# Reading an antibody interface on ribosomal protein uS10

The target is small ribosomal subunit protein uS10 from Archaea, possibly just one domain of it. The binder is an antibody Fv.

Target sequence: MKSYIKIRLEADNPEELQYVIDQIMQVAQAYNMKVVGPVPLPTKELKIVTRRTPCGDGSDTYETWRKRIRKRYITIYGDDKSIRNLLKIKVPPTVYIKIKMGQNKAK

Starting design, heavy and light variable chains: VH: EVQLVQSGAEVKKPGESLKISCRGSGYKSTSAYLGWVRQMPGKGLEWMGIIYTYYSYIRYSPSFQGQVTISADKSINTAYLQWSSLKASDTAMYYCARIGFNEGDGFGSLKYWGQGTLVTVSS VL: DIQMTQSPSSLSASVGDRVTITCRASQSFNSYLNWYQQKPGKTPKLLIYATDKLVSGVPSRFSGSGSGTDFTLTISSLQPEDFATYYCQQHSYFFSLSFGQGTKVEIK

Prefixes H: and L: mark the binder's heavy and light chains, numbered sequentially along each; residues without a prefix belong to the target. Every structure and outcome here is computed by a prediction model, and no experiment has checked any of them.

The starting design is modelled against a target helix. H:Tyr33 sits on Glu15, Gln18 and Tyr19, and hydrogen-bonds to Asp22 and the Tyr19 backbone. H:Tyr52, H:Tyr55 and H:Tyr57 cover Tyr19 and its neighbours. H:Arg98 forms a salt bridge with Glu15 beside H:Phe101, while H:Glu103 pairs with Arg70. The light chain adds L:Tyr93, L:Phe94 and L:Phe95 around Met25 and Gln29. This is our first working design.

## 1. H:33 and H:103

Problem: What verdict would you give H:tyrosine 33 to arginine with H:glutamate 103 to tyrosine for binding the target?

Solution: Unfavourable; predicted binding drops sharply, so the working design stays. It had H:Tyr33 on the helix and H:Glu103 paired with Arg70. The model finds no reliable placement for the variant. Tyrosine at 103 has no negative charge to offer Arg70, which may contribute.

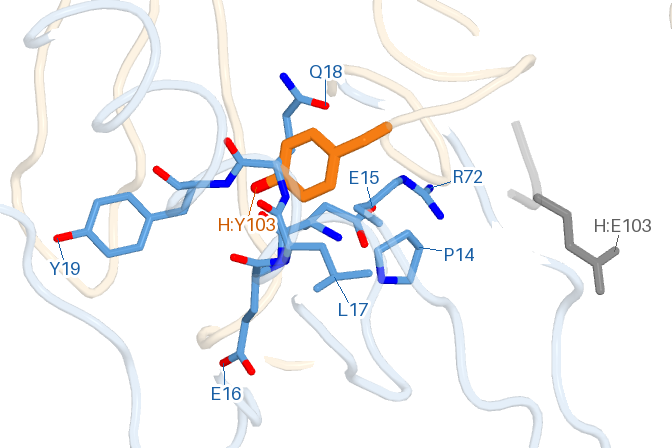
H:glutamate 103 to tyrosine, laid onto the earlier pose, near target Glu15, Gln18 and Arg72; old side chain grey, new one orange, target residues blue. In every panel, a dashed line is a polar contact in that particular model; only those that persist from model to model count as bonds in the text.

## 2. H:98 and H:101

Problem: How would H:arginine 98 to asparagine plus H:phenylalanine 101 to threonine change the binder's engagement with the target?

Solution: It is predicted to weaken engagement greatly, and the design is set aside. H:Arg98 had bridged to Glu15, and H:Phe101 had covered Glu15 and Gln18. No trustworthy pose replaces these contacts. Asparagine is uncharged, so it cannot restore the salt bridge, a likely part of the loss.

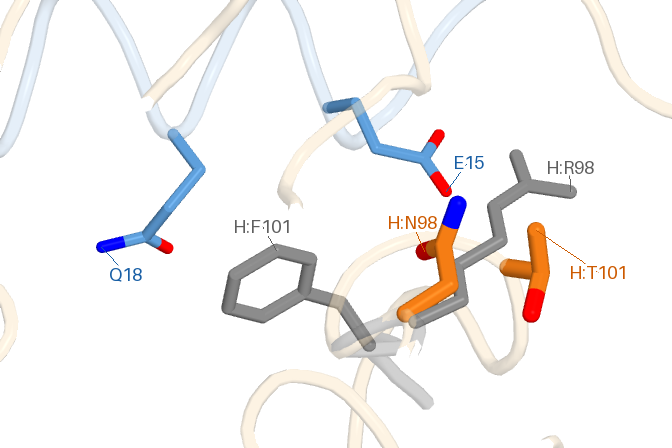
H:phenylalanine 101 to threonine and H:arginine 98 to asparagine, laid onto the earlier pose, with target Glu15 and Gln18.

## 3. H:54 and H:55

Problem: Does changing H:tyrosine 54 to arginine and H:tyrosine 55 to arginine cost us anything in binding to the target?

Solution: No, it is predicted to gain binding, and this becomes the working design. H:Tyr54 had no lasting contact; H:Arg54 now forms a salt bridge with Glu16. H:Arg55 bridges to Glu16 too, while keeping its predecessor's contacts with Tyr19 and Pro92. H:Tyr57 loses its contact with Gln23. The new opposite-charge pairs probably help, though the two arginines are not separated.

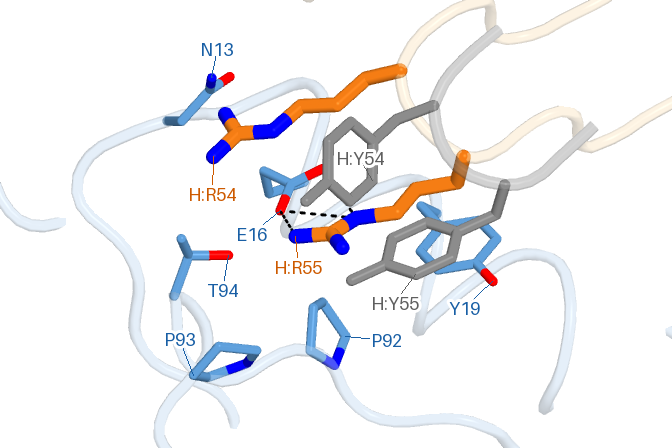
H:tyrosine 55 to arginine and H:tyrosine 54 to arginine, with target Glu16, Tyr19 and Pro92.

## 4. H:52, H:57 and L:94

Problem: Explain how H:tyrosine 52 to phenylalanine, H:tyrosine 57 to aspartate and L:phenylalanine 94 to alanine together change binding to the target.

Solution: They are predicted to erode binding, so nothing is carried forward. H:Phe52 still covers Glu15, Glu16 and Tyr19, but the hydrogen bond to Glu16 goes, presumably because phenylalanine lacks the hydroxyl. H:Asp57 keeps Tyr19 and loses Asp22 and Gln26. L:Ala94 makes only marginal contacts where L:Phe94 had covered Met25. A new backbone hydrogen bond from H:Phe101 to Arg72 does not offset this, and the three effects cannot be divided.

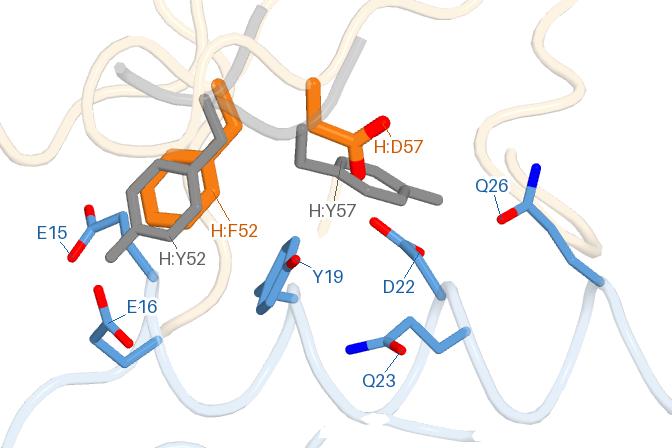
H:tyrosine 52 to phenylalanine and H:tyrosine 57 to aspartate, with target Glu16, Tyr19, Asp22 and Gln26.

## 5. H:98 and L:94

Problem: True or false: H:arginine 98 to leucine with L:phenylalanine 94 to arginine makes the binder a weaker binder of the target.

Solution: True, by prediction it becomes much weaker, and the working design holds its place. There, H:Arg98 bridges to Glu15 and L:Phe94 rests on Met25. The variant's pose is too uncertain to show new contacts. Leucine cannot form a salt bridge, which plausibly hurts; the light-chain substitution may matter as well.

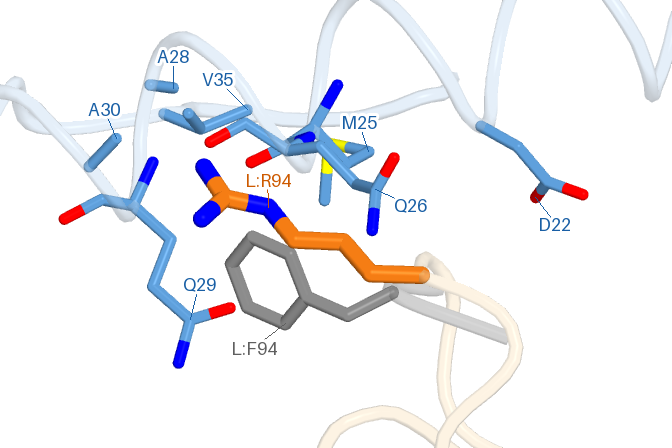
L:phenylalanine 94 to arginine, laid onto the earlier pose, with target Asp22, Met25 and Gln29.

## 6. H:33 and H:101

Problem: I need a binder at least as good as the working design. Does the variant with H:tyrosine 33 to aspartate and H:phenylalanine 101 to valine clear that bar?

Solution: No, it is predicted to fall far short and is dropped. H:Tyr33 and H:Phe101 both lie against Glu15 and Gln18, and no dependable pose survives their replacement. Both substitutions remove an aromatic ring, a plausible common cause.

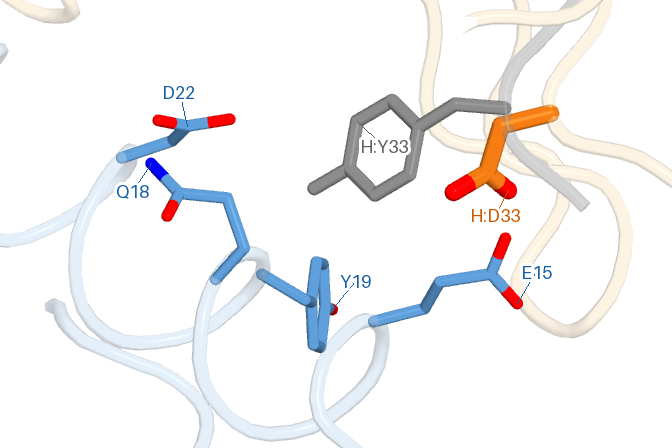
H:tyrosine 33 to aspartate, laid onto the earlier pose, with target Glu15, Gln18, Tyr19 and Asp22.

## 7. H:52 and L:95

Problem: What verdict would you give H:tyrosine 52 to isoleucine with L:phenylalanine 95 to tryptophan for binding the target?

Solution: Unfavourable; predicted binding falls steeply, and the working design remains. Its H:Tyr52 covers Glu15, Glu16 and Tyr19 and hydrogen-bonds to Glu16, whereas L:Phe95 merely grazes Asp22. The variant's placement is unreliable. Isoleucine has no hydroxyl to keep the Glu16 bond, a likely handicap, but tryptophan's share is unknown.

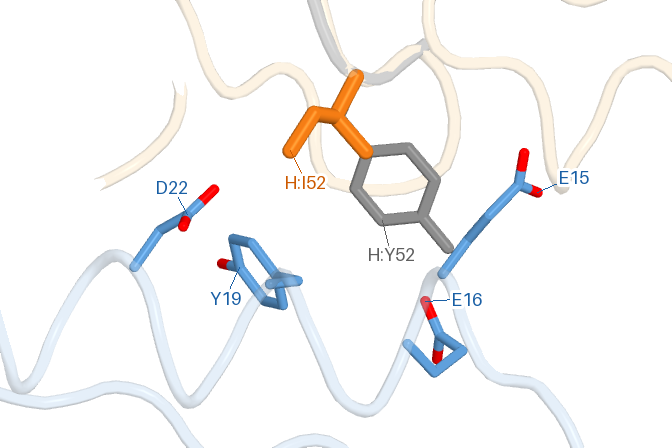
H:tyrosine 52 to isoleucine, laid onto the earlier pose, with target Glu15, Glu16 and Tyr19.

## 8. H:33 and H:99

Problem: How would H:tyrosine 33 to lysine plus H:isoleucine 99 to tyrosine change the binder's engagement with the target?

Solution: It is predicted to weaken engagement severely, so we keep what we had. Lysine's positive charge might seem welcome near Glu15 and Asp22, yet no confident contacts emerge. Losing the aromatic ring of H:Tyr33 may outweigh it. H:Ile99 had only a slight contact with Glu15, and its replacement is not tested alone.

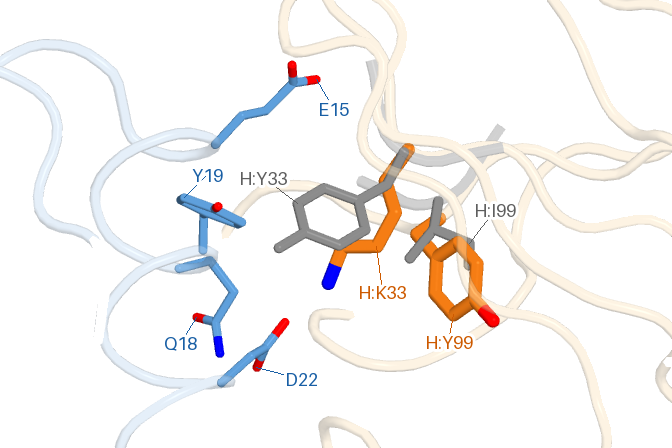
H:tyrosine 33 to lysine and H:isoleucine 99 to tyrosine, with target Glu15, Gln18, Tyr19 and Asp22.

## 9. H:33 and H:98

Problem: Does changing H:tyrosine 33 to serine and H:arginine 98 to glutamine cost us anything in binding to the target?

Solution: Yes, predicted binding is lost, and the working design is unchanged. H:Ser33 only brushes Glu15, and H:Gln98 has no lasting contact where H:Arg98 had its salt bridge. H:Tyr52 moves onto Gln18 and gives up Glu16. Serine is probably too small to replace tyrosine's contact surface.

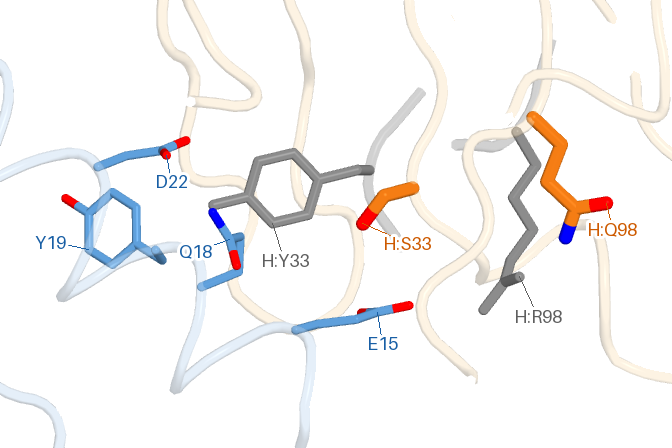
H:tyrosine 33 to serine and H:arginine 98 to glutamine, with target Glu15, Gln18, Tyr19 and Asp22.

## 10. H:33 and H:59

Problem: Explain how H:tyrosine 33 to lysine with H:arginine 59 to glutamine changes binding to the target.

Solution: It is predicted to erode binding badly; the variant is not kept. H:Tyr33 holds its familiar helix contacts in the working design, and H:Arg59 touches and hydrogen-bonds to Gln26. Neither replacement has a pose we can trust. Lysine again lacks the ring, which may matter, but the role of position 59 stays open.

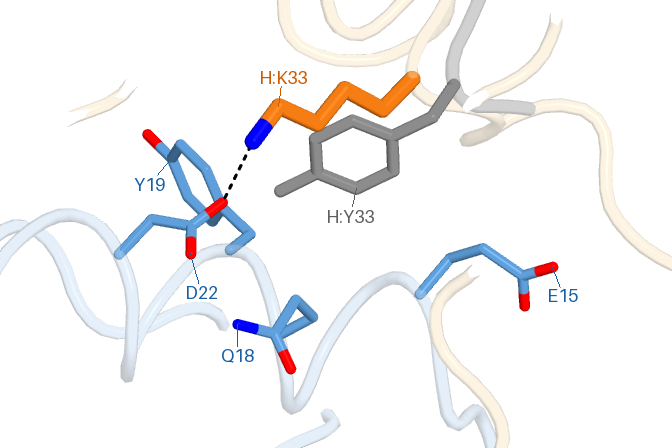
H:tyrosine 33 to lysine, with target Glu15, Gln18, Tyr19 and Asp22.

## 11. H:59 and H:101

Problem: True or false: H:arginine 59 to serine with H:phenylalanine 101 to histidine makes the binder a weaker binder of the target.

Solution: True, it is predicted to become much weaker, and the working design carries on. At stake were H:Arg59's contacts with Gln26 and H:Phe101's with Glu15 and Gln18. With no reliable new pose, the contacts cannot say which substitution does the damage.

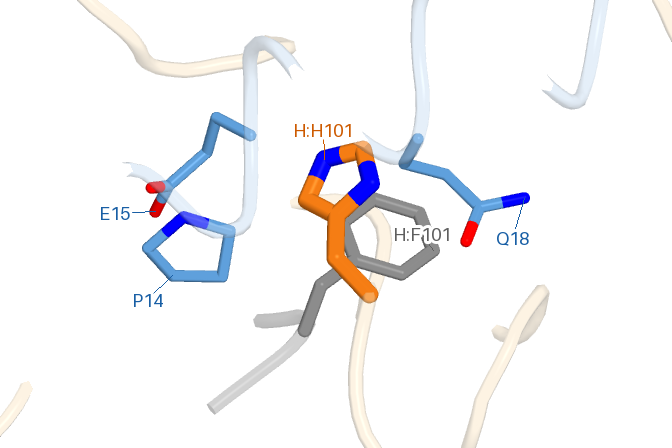
H:phenylalanine 101 to histidine, with target Pro14, Glu15 and Gln18.

## 12. H:101 and L:31

Problem: I need a binder at least as good as the working design. Does the variant with H:phenylalanine 101 to tyrosine and L:serine 31 to asparagine clear that bar?

Solution: Yes, and it is predicted to surpass it, so it becomes the working design. H:Tyr101 stays on Gln18, leaves Glu15, and makes a backbone hydrogen bond to Arg72. Position L:31 has no lasting contact before or after. Elsewhere, H:Phe107 reaches Pro40, and L:Phe94 gains Pro38 and a backbone hydrogen bond to Gln18, while H:Arg59 leaves Gln26. Tyrosine keeps the ring, which may be why the site tolerates it; the pair remains untested separately.

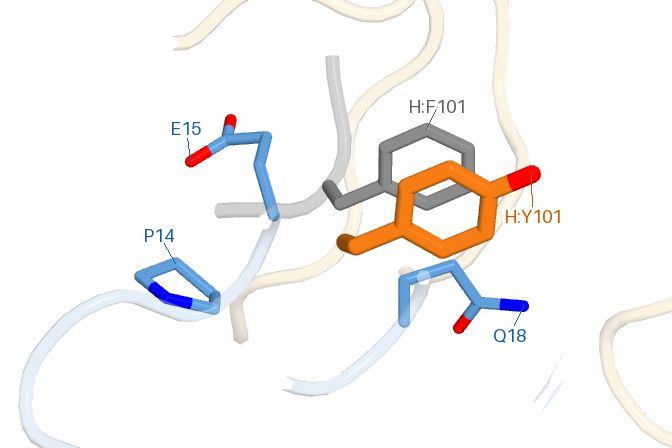
H:phenylalanine 101 to tyrosine, with target Pro14, Glu15 and Gln18.

## 13. H:52 and H:101

Problem: What verdict would you give H:tyrosine 52 to glutamate with H:tyrosine 101 to glutamine for binding the target?

Solution: Unfavourable; predicted binding collapses, and the working design stands. It had H:Tyr52 on Glu15, Glu16 and Tyr19, and H:Tyr101 on Gln18. The variant has no settled pose. A glutamate facing Glu15 and Glu16 would likely be repelled by like charge.

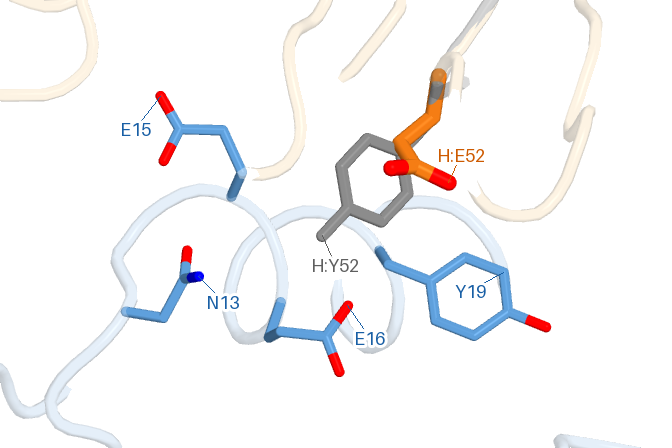
H:tyrosine 52 to glutamate, laid onto the earlier pose, with target Glu15, Glu16 and Tyr19.

## 14. H:98, H:103 and L:95

Problem: How would H:arginine 98 to tyrosine, H:glutamate 103 to leucine and L:phenylalanine 95 to aspartate change the binder's engagement with the target?

Solution: Together they are predicted to weaken engagement heavily, and none is adopted. Before, H:Arg98 bridged to Glu15, L:Phe95 covered Met25 and Gln26, and H:Glu103 made slight contact with Thr43. The new pose is not dependable. Tyrosine cannot supply arginine's charge to Glu15, one probable loss among three changes.

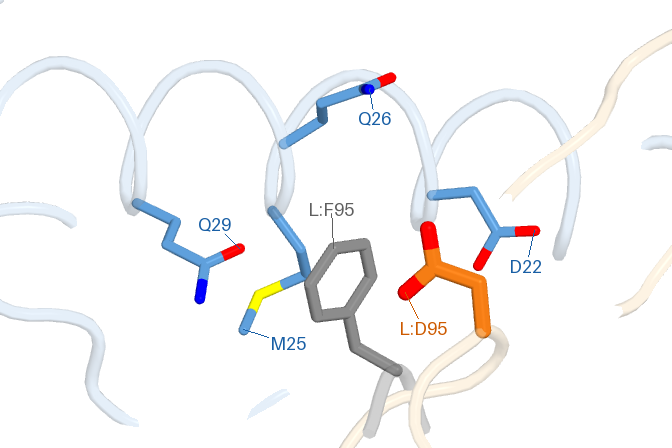
L:phenylalanine 95 to aspartate, laid onto the earlier pose, with target Asp22, Met25 and Gln26.

## 15. H:33, H:55 and L:95

Problem: Does changing H:tyrosine 33 to leucine, H:arginine 55 to tyrosine and L:phenylalanine 95 to threonine cost us anything in binding to the target?

Solution: Yes, a large share of predicted binding is lost, and the working design is retained. H:Leu33 touches Glu15 and Gln18 only lightly. H:Tyr55 swaps the Glu16 salt bridge for a hydrogen bond, and L:Thr95 keeps marginal contacts with Asp22 and Met25. H:Tyr52 shifts from Glu15 and Glu16 towards Gln18 and Asp22. Leucine's missing ring may contribute, but three substitutions share the result.

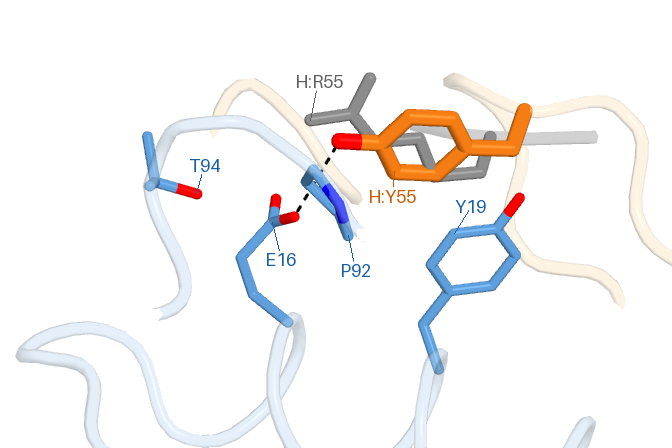
H:arginine 55 to tyrosine, with target Glu16, Tyr19 and Pro92.

## 16. H:31 and H:103

Problem: Explain how H:serine 31 to phenylalanine with H:glutamate 103 to leucine changes binding to the target.

Solution: It is predicted to erode binding strongly, so the working design stays put. The binder adopts a different pose. H:Ser31 had hydrogen-bonded to Asn13; H:Phe31 lies on Tyr19 and Pro92. H:Leu103 settles among Leu87, Ile89, Val91 and Ile97. Greasy leucine plausibly favours that greasy patch, but new contacts there do not bring better predicted binding.

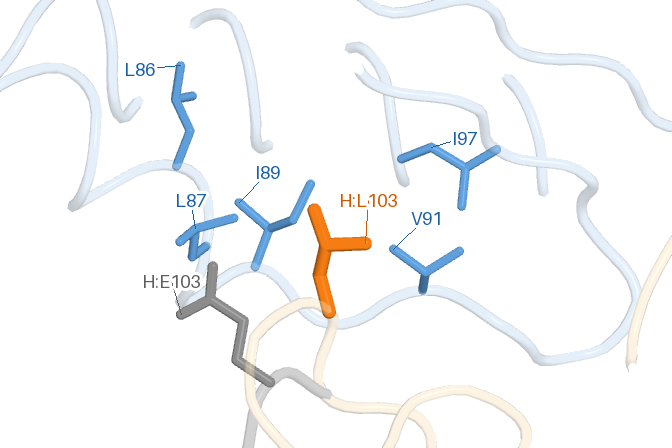
H:glutamate 103 to leucine, with the old binder laid onto the new pose and target Leu87, Ile89, Val91 and Ile97.

## 17. H:98 and H:101

Problem: True or false: H:arginine 98 to leucine with H:tyrosine 101 to asparagine makes the binder a weaker binder of the target.

Solution: True, it is predicted to become far weaker, and the working design is kept. That design has the H:Arg98 bridge to Glu15, H:Tyr101 on Gln18, and a backbone hydrogen bond from 101 to Arg72. None is confidently replaced. The lost charge at 98 is again a plausible factor, not an isolated one.

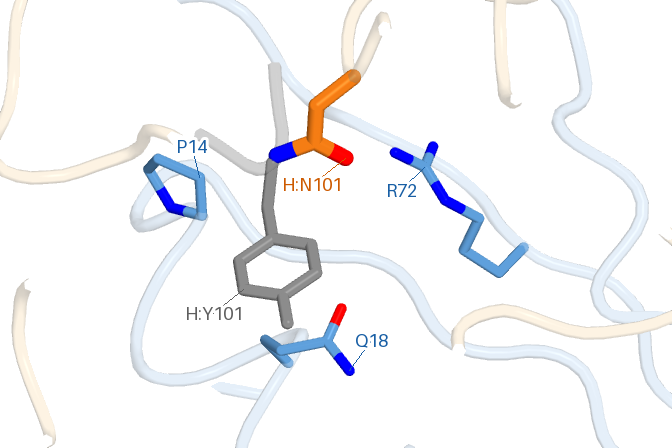
H:tyrosine 101 to asparagine, with target Pro14, Gln18 and Arg72.

## 18. H:33, H:57 and L:94

Problem: I need a binder at least as good as the working design. Does the variant with H:tyrosine 33 to phenylalanine, H:tyrosine 57 to aspartate and L:phenylalanine 94 to serine clear that bar?

Solution: Yes, and it is predicted to surpass it, becoming the working design. H:Phe33 gives up hydrogen bonds to Asp22 and the Tyr19 backbone but still covers Glu15, Gln18 and Tyr19. H:Asp57 hydrogen-bonds to Tyr19, and L:Ser94 to Asp22. L:Asn30 and L:Tyr32 gain hydrogen bonds to the backbones of Gly37 and Pro38. Some contacts with Glu16, Pro92 and Met25 disappear. Keeping a ring at 33 probably helps, though no single substitution earns the credit.

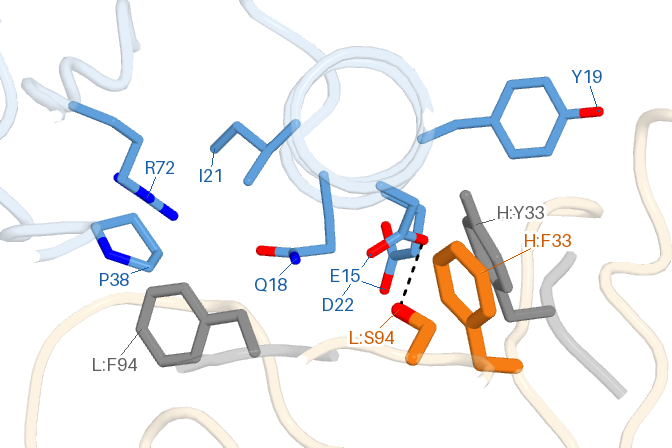
H:tyrosine 33 to phenylalanine and L:phenylalanine 94 to serine, with target Gln18, Tyr19, Asp22 and Pro38.

## The best design

The last working design is the best overall, predicted to bind far better than the start.

Final design, heavy and light variable chains: VH: EVQLVQSGAEVKKPGESLKISCRGSGYKSTSAFLGWVRQMPGKGLEWMGIIYTRRSDIRYSPSFQGQVTISADKSINTAYLQWSSLKASDTAMYYCARIGYNEGDGFGSLKYWGQGTLVTVSS VL: DIQMTQSPSSLSASVGDRVTITCRASQSFNNYLNWYQQKPGKTPKLLIYATDKLVSGVPSRFSGSGSGTDFTLTISSLQPEDFATYYCQQHSYSFSLSFGQGTKVEIK

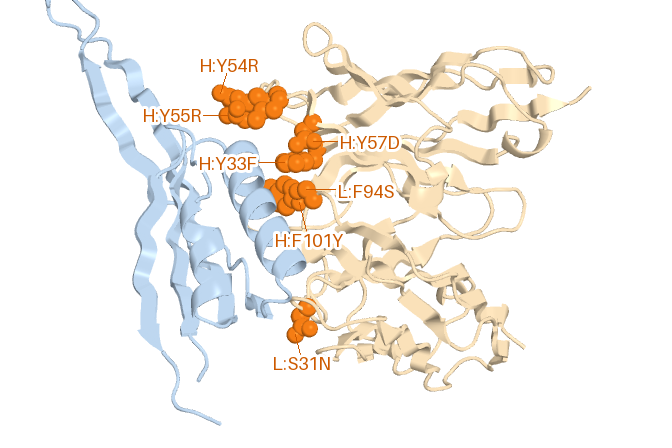
The whole final complex, target pale blue and binder pale orange, with side chains that differ from the start as orange spheres.

## What this target wants from a binder

The predictions favour an aromatic side chain at H:33, against Glu15, Gln18 and Tyr19. Phenylalanine appears in the best design, while arginine, aspartate, lysine, serine and leucine all appear in losing ones. H:101 looks similar: tyrosine does well, but threonine, valine, histidine, glutamine and asparagine do not. At H:52, keep tyrosine, which reaches Glu16 through both contact and hydrogen bonding.

Acidic Glu15 and Glu16 favour positive partners: arginine at H:98 for the first, and at H:54 and H:55 for the second. Every replacement tried at H:98 lost, always alongside another substitution. Avoid placing a negative charge at H:52.

Other lessons are softer. Glutamate at H:103 is worth keeping, since it hydrogen-bonds to Thr43 in the final model and both tyrosine and leucine lost there. Phenylalanine at L:95 also outlasted tryptophan, aspartate and threonine. H:57 and L:94 depend on context: aspartate at H:57 appears in both a losing and a winning set, and at L:94 serine won in company where alanine and arginine lost. H:Arg59 is unresolved, because its replacements lost, yet its own contact with Gln26 is absent from the best model. Most substitutions travelled together, so treat these as predicted preferences to test one at a time.